# Shaping a minibinder for a YciK family oxidoreductase

The target is a YciK family oxidoreductase from Gammaproteobacteria.

Target sequence: MPTDQELRAYVPPSGLLDGRVILVTGASGGLGGALARACARLGARVALGGRNVRKLEAVYDAIVAAGGPRPSIAPLDFERADATHYDALAEAIGREFGRLDGLVHSAAIVGERAPLDHYDVPTWLKVMHVNVTAPFIVTRTLLPLLRASEDASVVFATSGVTVRRHAYWGAYAVSKSALEGLAGVLAEECEGTTAIRVNSVNPGPMRTPMRARAFPGEDPATLPMPEQVLAPFLYLLGPAGRGISGRRYDAQ

Starting binder sequence: MSEEDEELYDEIYELVQQVISYAFLEDEGSSESQAKYVIKILKEIIELLRERGKDEKAERLEEVLEEYKESEGDEEVLHKIVHLMFEILEELR

Structure prediction before any mutation:
Amino acid sequence: MPTDQELRAYVPPSGLLDGRVILVTGASGGLGGALARACARLGARVALGGRNVRKLEAVYDAIVAAGGPRPSIAPLDFERADATHYDALAEAIGREFGRLDGLVHSAAIVGERAPLDHYDVPTWLKVMHVNVTAPFIVTRTLLPLLRASEDASVVFATSGVTVRRHAYWGAYAVSKSALEGLAGVLAEECEGTTAIRVNSVNPGPMRTPMRARAFPGEDPATLPMPEQVLAPFLYLLGPAGRGISGRRYDAQ
Amino acid sequence: MSEEDEELYDEIYELVQQVISYAFLEDEGSSESQAKYVIKILKEIIELLRERGKDEKAERLEEVLEEYKESEGDEEVLHKIVHLMFEILEELR
Repeated sequence: MPTDQELRAYVPPSGLLDGRVILVTGASGGLGGALARACARLGARVALGGRNVRKLEAVYDAIVAAGGPRPSIAPLDFERADATHYDALAEAIGREFGRLDGLVHSAAIVGERAPLDHYDVPTWLKVMHVNVTAPFIVTRTLLPLLRASEDASVVFATSGVTVRRHAYWGAYAVSKSALEGLAGVLAEECEGTTAIRVNSVNPGPMRTPMRARAFPGEDPATLPMPEQVLAPFLYLLGPAGRGISGRRYDAQ
Repeated sequence: MSEEDEELYDEIYELVQQVISYAFLEDEGSSESQAKYVIKILKEIIELLRERGKDEKAERLEEVLEEYKESEGDEEVLHKIVHLMFEILEELR
């Protein structure tokens, strides 16, 4: 199995993702948007998942302007979606593409930083839903399309809070650990019976609006841009990642 | 809670979010500059408390802030600061 360092040093070849259909959730966000653009640049047909249609249209336009394969916009609001929204998503991908070769879970919310005995319960429920339950429902609903692929890759974006427990990070820390658990369960169930690979990647700290809001005094120049931490994701989404499943990687 | 205390609660709560972010950073990037920012935010909370007549609360927090500075950022003192900040928030509610 490759090491973190080998994945960090990976240089994606031109056309790495030619012909692959990849859904990126949180595609309007810093990591998700950067990954969607990179996948398209490498030949993928990208479905842009997220709640903010205008921001998704901006990512769409950037991909088209760069000459990438035409993406699709897949509105998906994890806070409000019900079974009909998830079914409609799977139906749309199935109609347009017939399969799904990649699924990246990068949508998340941070919630509150507080001791657990002061943590707002409605906020807890929302964070657990957006960061864990909704990714589970999306994955479950898309499994038939992932099974239709000859080499499907599911990648969960996690966080450093899962390696070193951080007091007072509340539902965010718990949810990212739960997401690693979800990835592990799915990887084991898919092994030997499908061509679906399931892995997780901690992107590490990045220069994003979310980071700037949480750390307003931090010098953003000390942080990598999201585009600088994509190599492990691209390795796992492409053919170089064949045979790798149930693994956790750190992109920094 | 009065409207003035509600506004004070909200202002302090937002600053407390920032203190926790900087104080309990996972990134191994805990540096001298991060500790300076934590101290800066804590001073802002103390000033806000004093401006709104909460001198006893401000004094309690200042005592632990001085302990934090003297200990050069000791983690056990950070835990005291977080718990004190939430005690203060509860008292405003």

All structures here are computed, and every effect on binding is an estimate that no experiment has tested.

## 1. Positions 13, 17 and 28

What happens when the starting binder receives p.Tyr13Phe/p.Gln17Glu/p.Glu28Pro?

Predicted binding is stronger, and this variant becomes the parent, the design on which further mutations are made. In binder helix 1, Glu17 keeps glutamine's packing on target Arg113 and its hydrogen bond to that residue's backbone, while the new negative charge adds a salt bridge. Phe13 still rests on target Glu112 but lacks the hydroxyl to bond with it.

In the following binder loop, Pro28 gains contact with target Arg164, and Glu26 now bonds to target Ser159 and Gly160 and touches Val161. The salt bridge and the resettled loop are both plausible contributors.

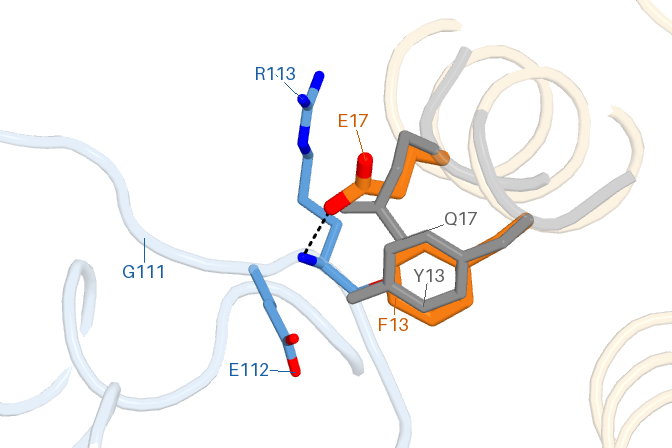
Binder p.Gln17Glu and p.Tyr13Phe, with old side chains in gray and new ones in orange, beside target Glu112 and Arg113 in blue. In every panel, a dashed line is a polar contact in that particular model; the text follows the consensus of the predictions, so the two can differ.

## 2. Positions 17, 22 and 90

How does the parent respond to p.Glu17Asn/p.Tyr22Ala/p.Glu90Gln?

The modelled interface deteriorates, so the parent stays. Neutral Asn17 hydrogen-bonds to target Arg113 but cannot form the salt bridge. Ala22 still touches target Phe215, yet loses tyrosine's bonds to the backbone of Gly217 and Glu218. Either loss could matter, as could the thinner contacts of the binder loop. Position 90, in helix 4, only grazes target His118 before and after.

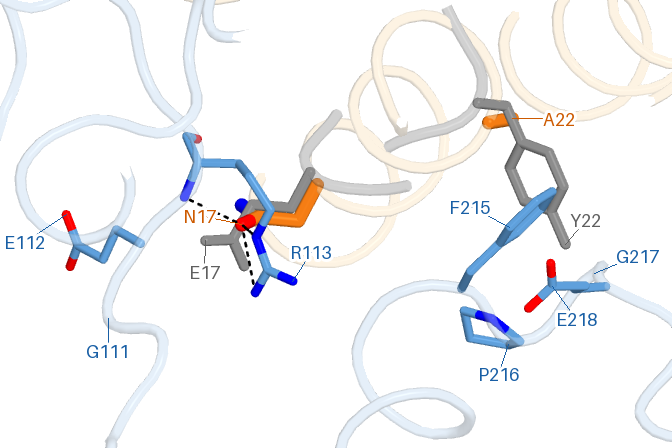
Binder p.Glu17Asn and p.Tyr22Ala with target Arg113, Phe215, Gly217 and Glu218.

## 3. Positions 17, 18 and 26

What would you expect from p.Glu17Asp/p.Gln18Tyr/p.Glu26His?

Predicted binding is much weaker, and the variant is dropped. Asp17 retains the salt bridge to target Arg113 but loses the packing and backbone bond, probably because it is shorter. His26 gives up glutamate's contacts with target Ser159, Gly160 and Val161 and merely brushes Arg164 and Arg165. Tyr18 lies against target Pro216, as glutamine does. The contacts point toward positions 17 and 26 without separating them.

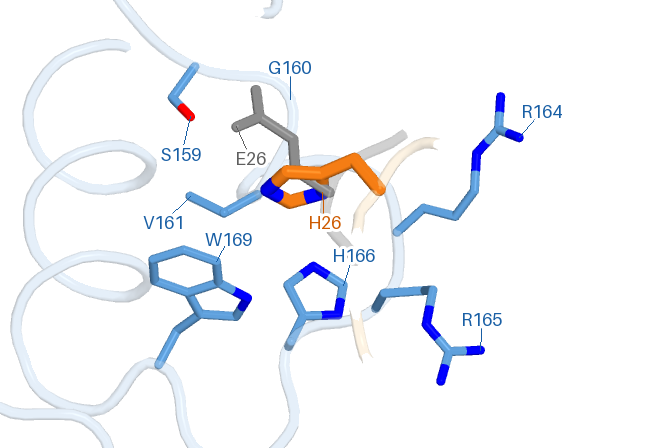
Binder p.Glu26His with target Ser159, Gly160, Val161, Arg164 and Arg165.

## 4. Position 41

What does p.Ile41Tyr do in binder helix 2?

Predicted binding is essentially unchanged, and the parent keeps isoleucine, which has no stable target contact. Tyr41 reaches the backbone of target Gly217 with a hydrogen bond, while binder His83 loses its bond to target Tyr168. The gain and the loss may cancel.

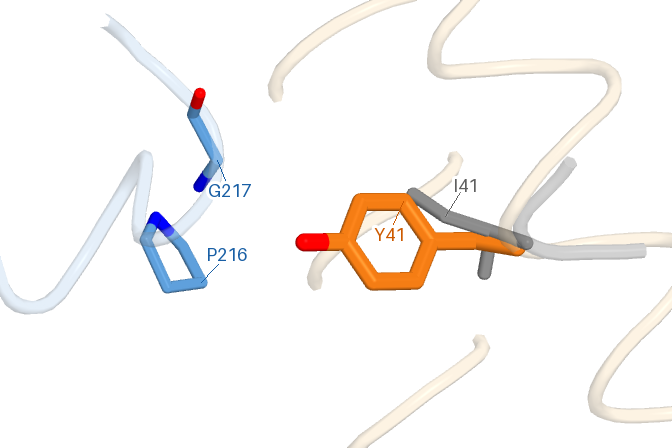
Binder p.Ile41Tyr with target Pro216 and Gly217.

## 5. Position 18

How does p.Gln18Tyr fare on its own?

The calculation favors it, and Tyr18 joins the parent. Both side chains lie against target Pro216, but an aromatic ring offers proline a broad, flat face, which may explain the gain. Binder Tyr22 also shifts a hydrogen bond from the backbone of target Gly217 to that of Pro216. Variant 3 therefore probably suffers from its other mutations.

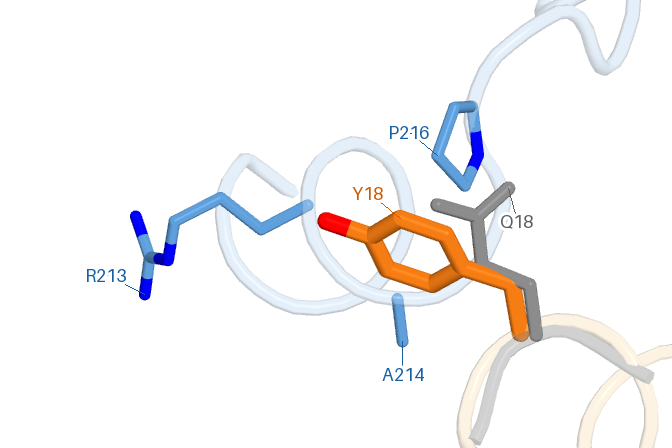
Binder p.Gln18Tyr with target Arg213, Ala214 and Pro216.

## 6. Positions 25, 26, 29 and 58

Where does p.Leu25Gly/p.Glu26Pro/p.Gly29Ile/p.Ala58Gly take the design?

The modelled interface improves, and all four mutations are carried forward. In the parent's model, Glu26 only skims target Arg164 and His166, whereas Pro26 nestles against Gly160, Val161 and Trp169, a largely nonpolar patch suited to its compact ring. Gly25 surrenders leucine's packing on target Phe215 and its backbone bond to His166, and binder Tyr37 loses its bond to target Gly217. However, binder Asp27 gains a salt bridge with target Arg211.

A flexible glycine beside a rigid proline may let the loop sit better, although no mutation is isolated. Neither position 29 in the loop nor 58 in helix 3 steadily touches the target.

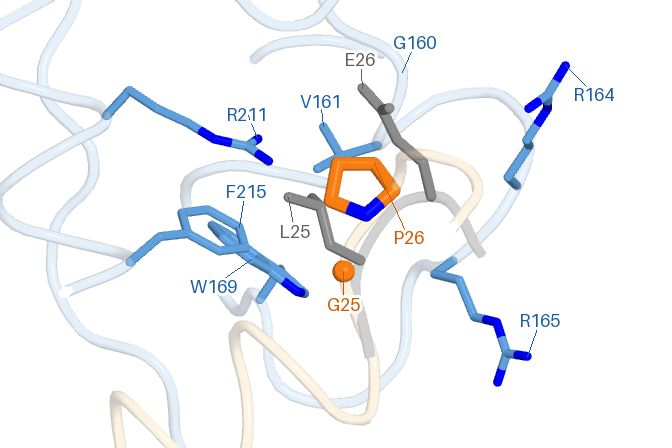
Binder p.Glu26Pro and p.Leu25Gly with target Gly160, Val161, Trp169, Arg211 and Phe215.

## 7. Positions 13, 17 and 90

What follows from p.Phe13Leu/p.Glu17Asp/p.Glu90Val?

This combination is predicted to be very harmful and is not kept. Leu13 loses phenylalanine's contact with target Glu112, and Val90 scarcely reaches target His118, on which glutamate rests. Asp17 preserves the packing and salt bridge with target Arg113 but again misses its backbone. That repeated loss suggests that reach matters alongside charge.

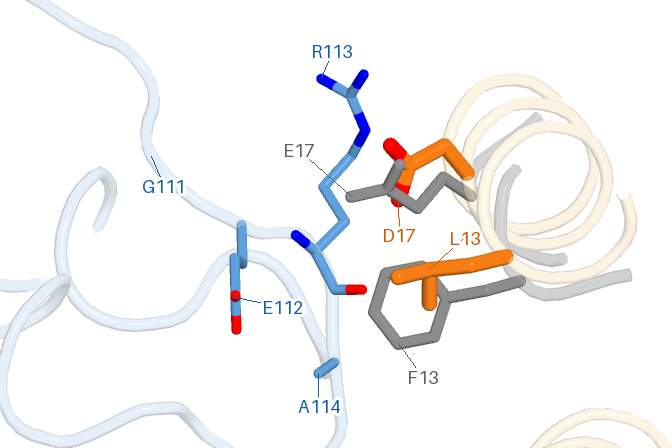
Binder p.Glu17Asp and p.Phe13Leu with target Glu112, Arg113 and Ala114.

## 8. Positions 76, 80 and 92

What is the effect of p.Glu76Gly/p.Lys80Arg/p.Leu92Ile, all in binder helix 4?

The set is predicted to be harmless but brings no gain, so the parent stands. None of these positions holds a target contact before or after, which fits the outcome. Binder Tyr37 slips off target Gly217 at no evident cost.

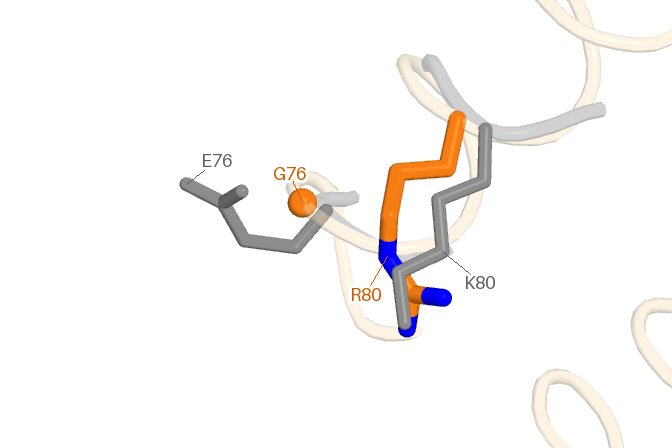
Binder p.Glu76Gly and p.Lys80Arg, with no target residue near enough to draw.

## 9. Positions 13, 18, 22 and 23

How does binder helix 1 take p.Phe13His/p.Tyr18Val/p.Tyr22Lys/p.Ala23Gln?

The calculation strongly disfavors the variant, and it is set aside. The parent's Tyr22 lies on target Phe215 and bonds to the backbone of Phe215, Pro216 and Glu218; flexible Lys22 reproduces none of this. His13 loses target Glu112, and binder Glu17 loses its bond to the backbone of target Arg113. Val18 still touches target Pro216, and the backbone of Gln23 gains a bond to target Arg165. Removing Tyr22 is a likely cause, though the others may share the cost.

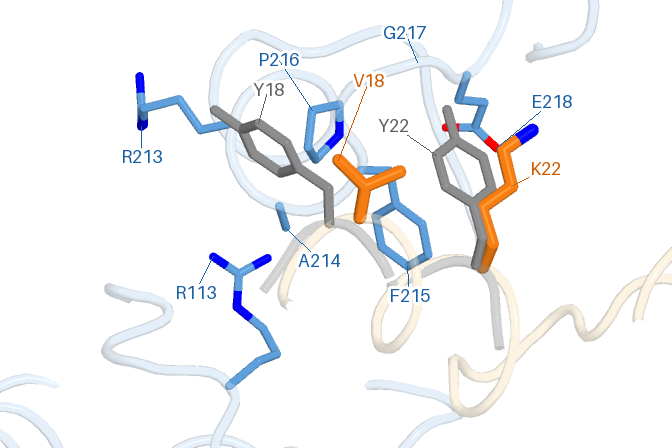
Binder p.Tyr22Lys and p.Tyr18Val with target Phe215, Pro216, Gly217 and Glu218.

## 10. Positions 37, 82 and 90

What do you predict for p.Tyr37Asp/p.Val82Ile/p.Glu90Leu?

Predicted binding is weaker, leaving the parent in place. Asp37, in helix 2, loses the ring's packing on target Gly217 and Glu218, and its charge may be unwelcome near that glutamate. Ile82 keeps valine's contacts with target Pro115 and Tyr168, and Leu90 stays against target His118. Position 37 is thus the likeliest source, though crowding by the larger Ile82 remains possible.

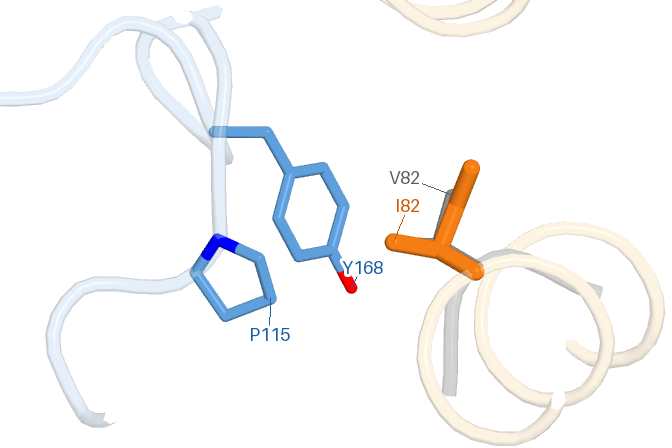
Binder p.Val82Ile with target Pro115 and Tyr168.

## 11. Positions 18, 24, 26 and 37

How does p.Tyr18His/p.Phe24Lys/p.Pro26Tyr/p.Tyr37Phe compare with the parent?

The modelled interface deteriorates sharply, and the parent is retained. The contacts do not readily explain why. His18 adds a bond to the backbone of target Arg213, Tyr26 adds contact with target Tyr172, Lys24 keeps phenylalanine's partners, and Phe37 loses only target Glu218. Placing a charged lysine against target Tyr168 or a bulky ring in proline's place could be costly, but that is conjecture.

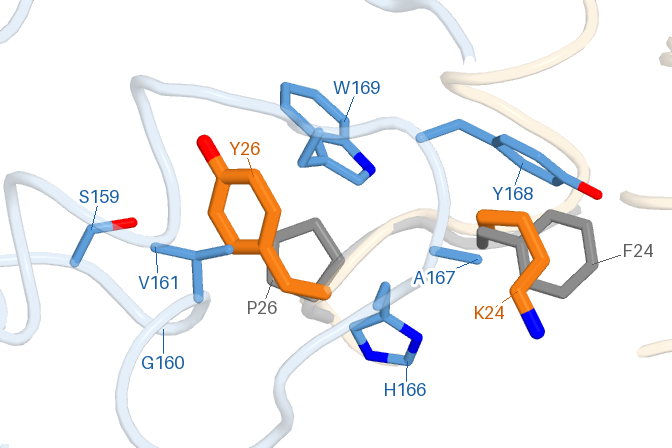
Binder p.Pro26Tyr and p.Phe24Lys with target Gly160, Val161, Tyr168 and Trp169.

## 12. Positions 13, 37, 75 and 79

What comes of p.Phe13Leu/p.Tyr37Asn/p.Glu75Val/p.His79Asn?

Predicted binding is far weaker, so none is adopted. Leu13 again lets go of target Glu112, and Asn37 leaves target Gly217 and Glu218. In helix 4, Val75 cannot form glutamate's salt bridge with target Arg165, while Asn79 keeps a hydrogen bond to target Tyr168 without histidine's ring packing. These scattered losses probably add up.

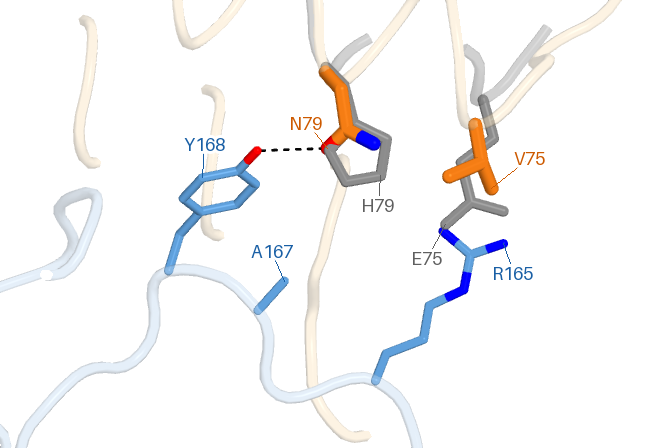
Binder p.His79Asn and p.Glu75Val with target Arg165, Ala167 and Tyr168.

## 13. Positions 20, 21, 22 and 27

And what about p.Ile20Met/p.Ser21Val/p.Tyr22Asn/p.Asp27Trp?

The variant is heavily disfavored by the calculation and is discarded. It cannot be placed reliably on the target, so its contacts are unknown. In the parent, Ile20 lies against target Arg113 and Tyr168, Ser21 bonds to target Arg113 and the Ala214 backbone, Tyr22 grips the target's Phe215 loop, and Asp27 pairs with target Arg211. Removing serine's hydroxyl, tyrosine's ring and aspartate's charge together plausibly dismantles the center of the interface.

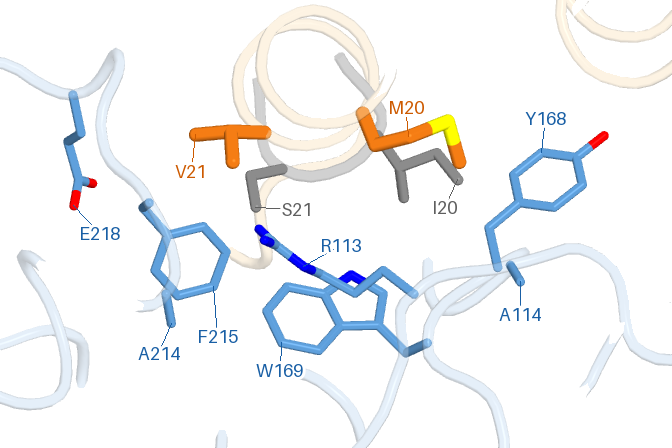
Binder p.Ser21Val and p.Ile20Met with target Arg113, Tyr168, Ala214 and Phe215.

## 14. Position 28

What does p.Pro28Ala do in the binder loop?

Predicted binding holds about level, and the parent keeps proline. Ala28 loses the contact with target Arg164, so that contact appears to contribute little in this design.

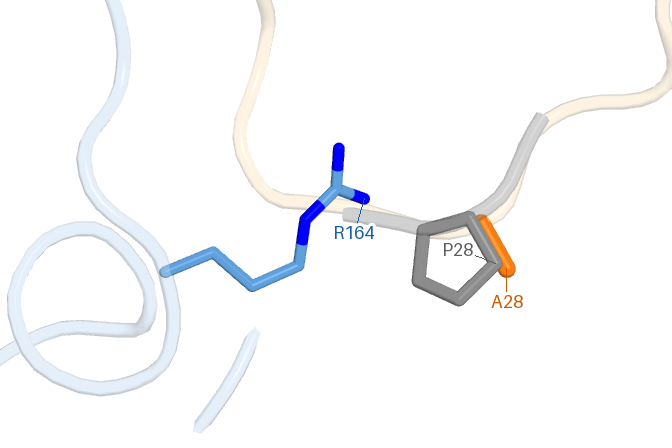
Binder p.Pro28Ala with target Arg164.

## 15. Position 90

How does the charge reversal p.Glu90Lys turn out?

It is predicted to be neither helpful nor harmful, and Glu90 stays. Lys90 no longer rests on target His118, which suggests that neither this contact nor the negative charge is essential.

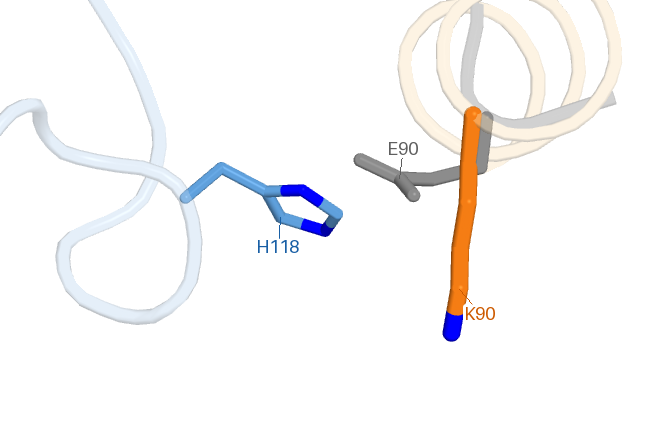
Binder p.Glu90Lys with target His118.

## What the target asks of a binder

The best design is variant 6, which combines the mutations of variants 1, 5 and 6. Its interface is modelled with confidence, and its predicted binding is much stronger than that of the starting binder.

Final binder sequence: MSEEDEELYDEIFELVEYVISYAFGPDPISSESQAKYVIKILKEIIELLRERGKDEKGERLEEVLEEYKESEGDEEVLHKIVHLMFEILEELR

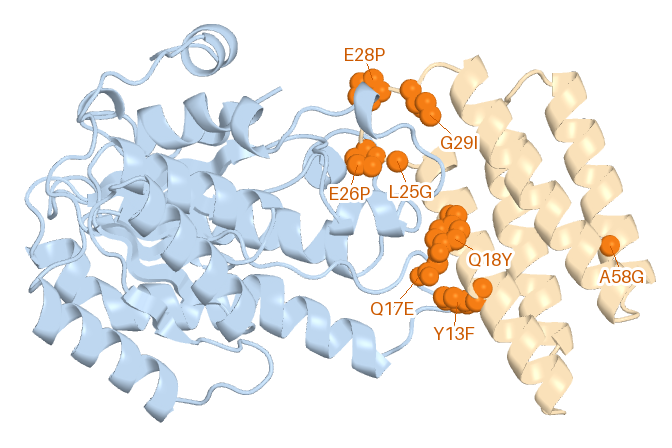
The whole final complex, with the target in pale blue, the binder in pale orange and side chains that differ from the start as orange spheres.

The predictions favor a binder whose first helix spans several target loops. Toward target Glu112 and Arg113, they favor Phe13 and Glu17, an acid long enough to make both a salt bridge and a backbone bond. Along target Phe215 to Glu218, they favor tyrosines at binder positions 18, 22 and 37, although only Tyr18 has its benefit isolated.

The preferred models also keep the binder's small, polar Ser21 and set its Ile20, Phe24, His79 and Val82 against target Tyr168, with binder Phe86 on target Pro115. In the binder loop, compact Pro26 follows Gly25 and meets target Val161 and Trp169. The binder acids Asp27 and Glu75 pair with target Arg211 and Arg165, respectively.

The calculation disfavors combinations that shorten binder Glu17, strip the aromatic rings from positions 13, 22, 24 or 37, or put a large ring at 26. It tolerates the substitutions Ala28, Tyr41, Gly76, Arg80, Lys90 and Ile92 without rewarding them.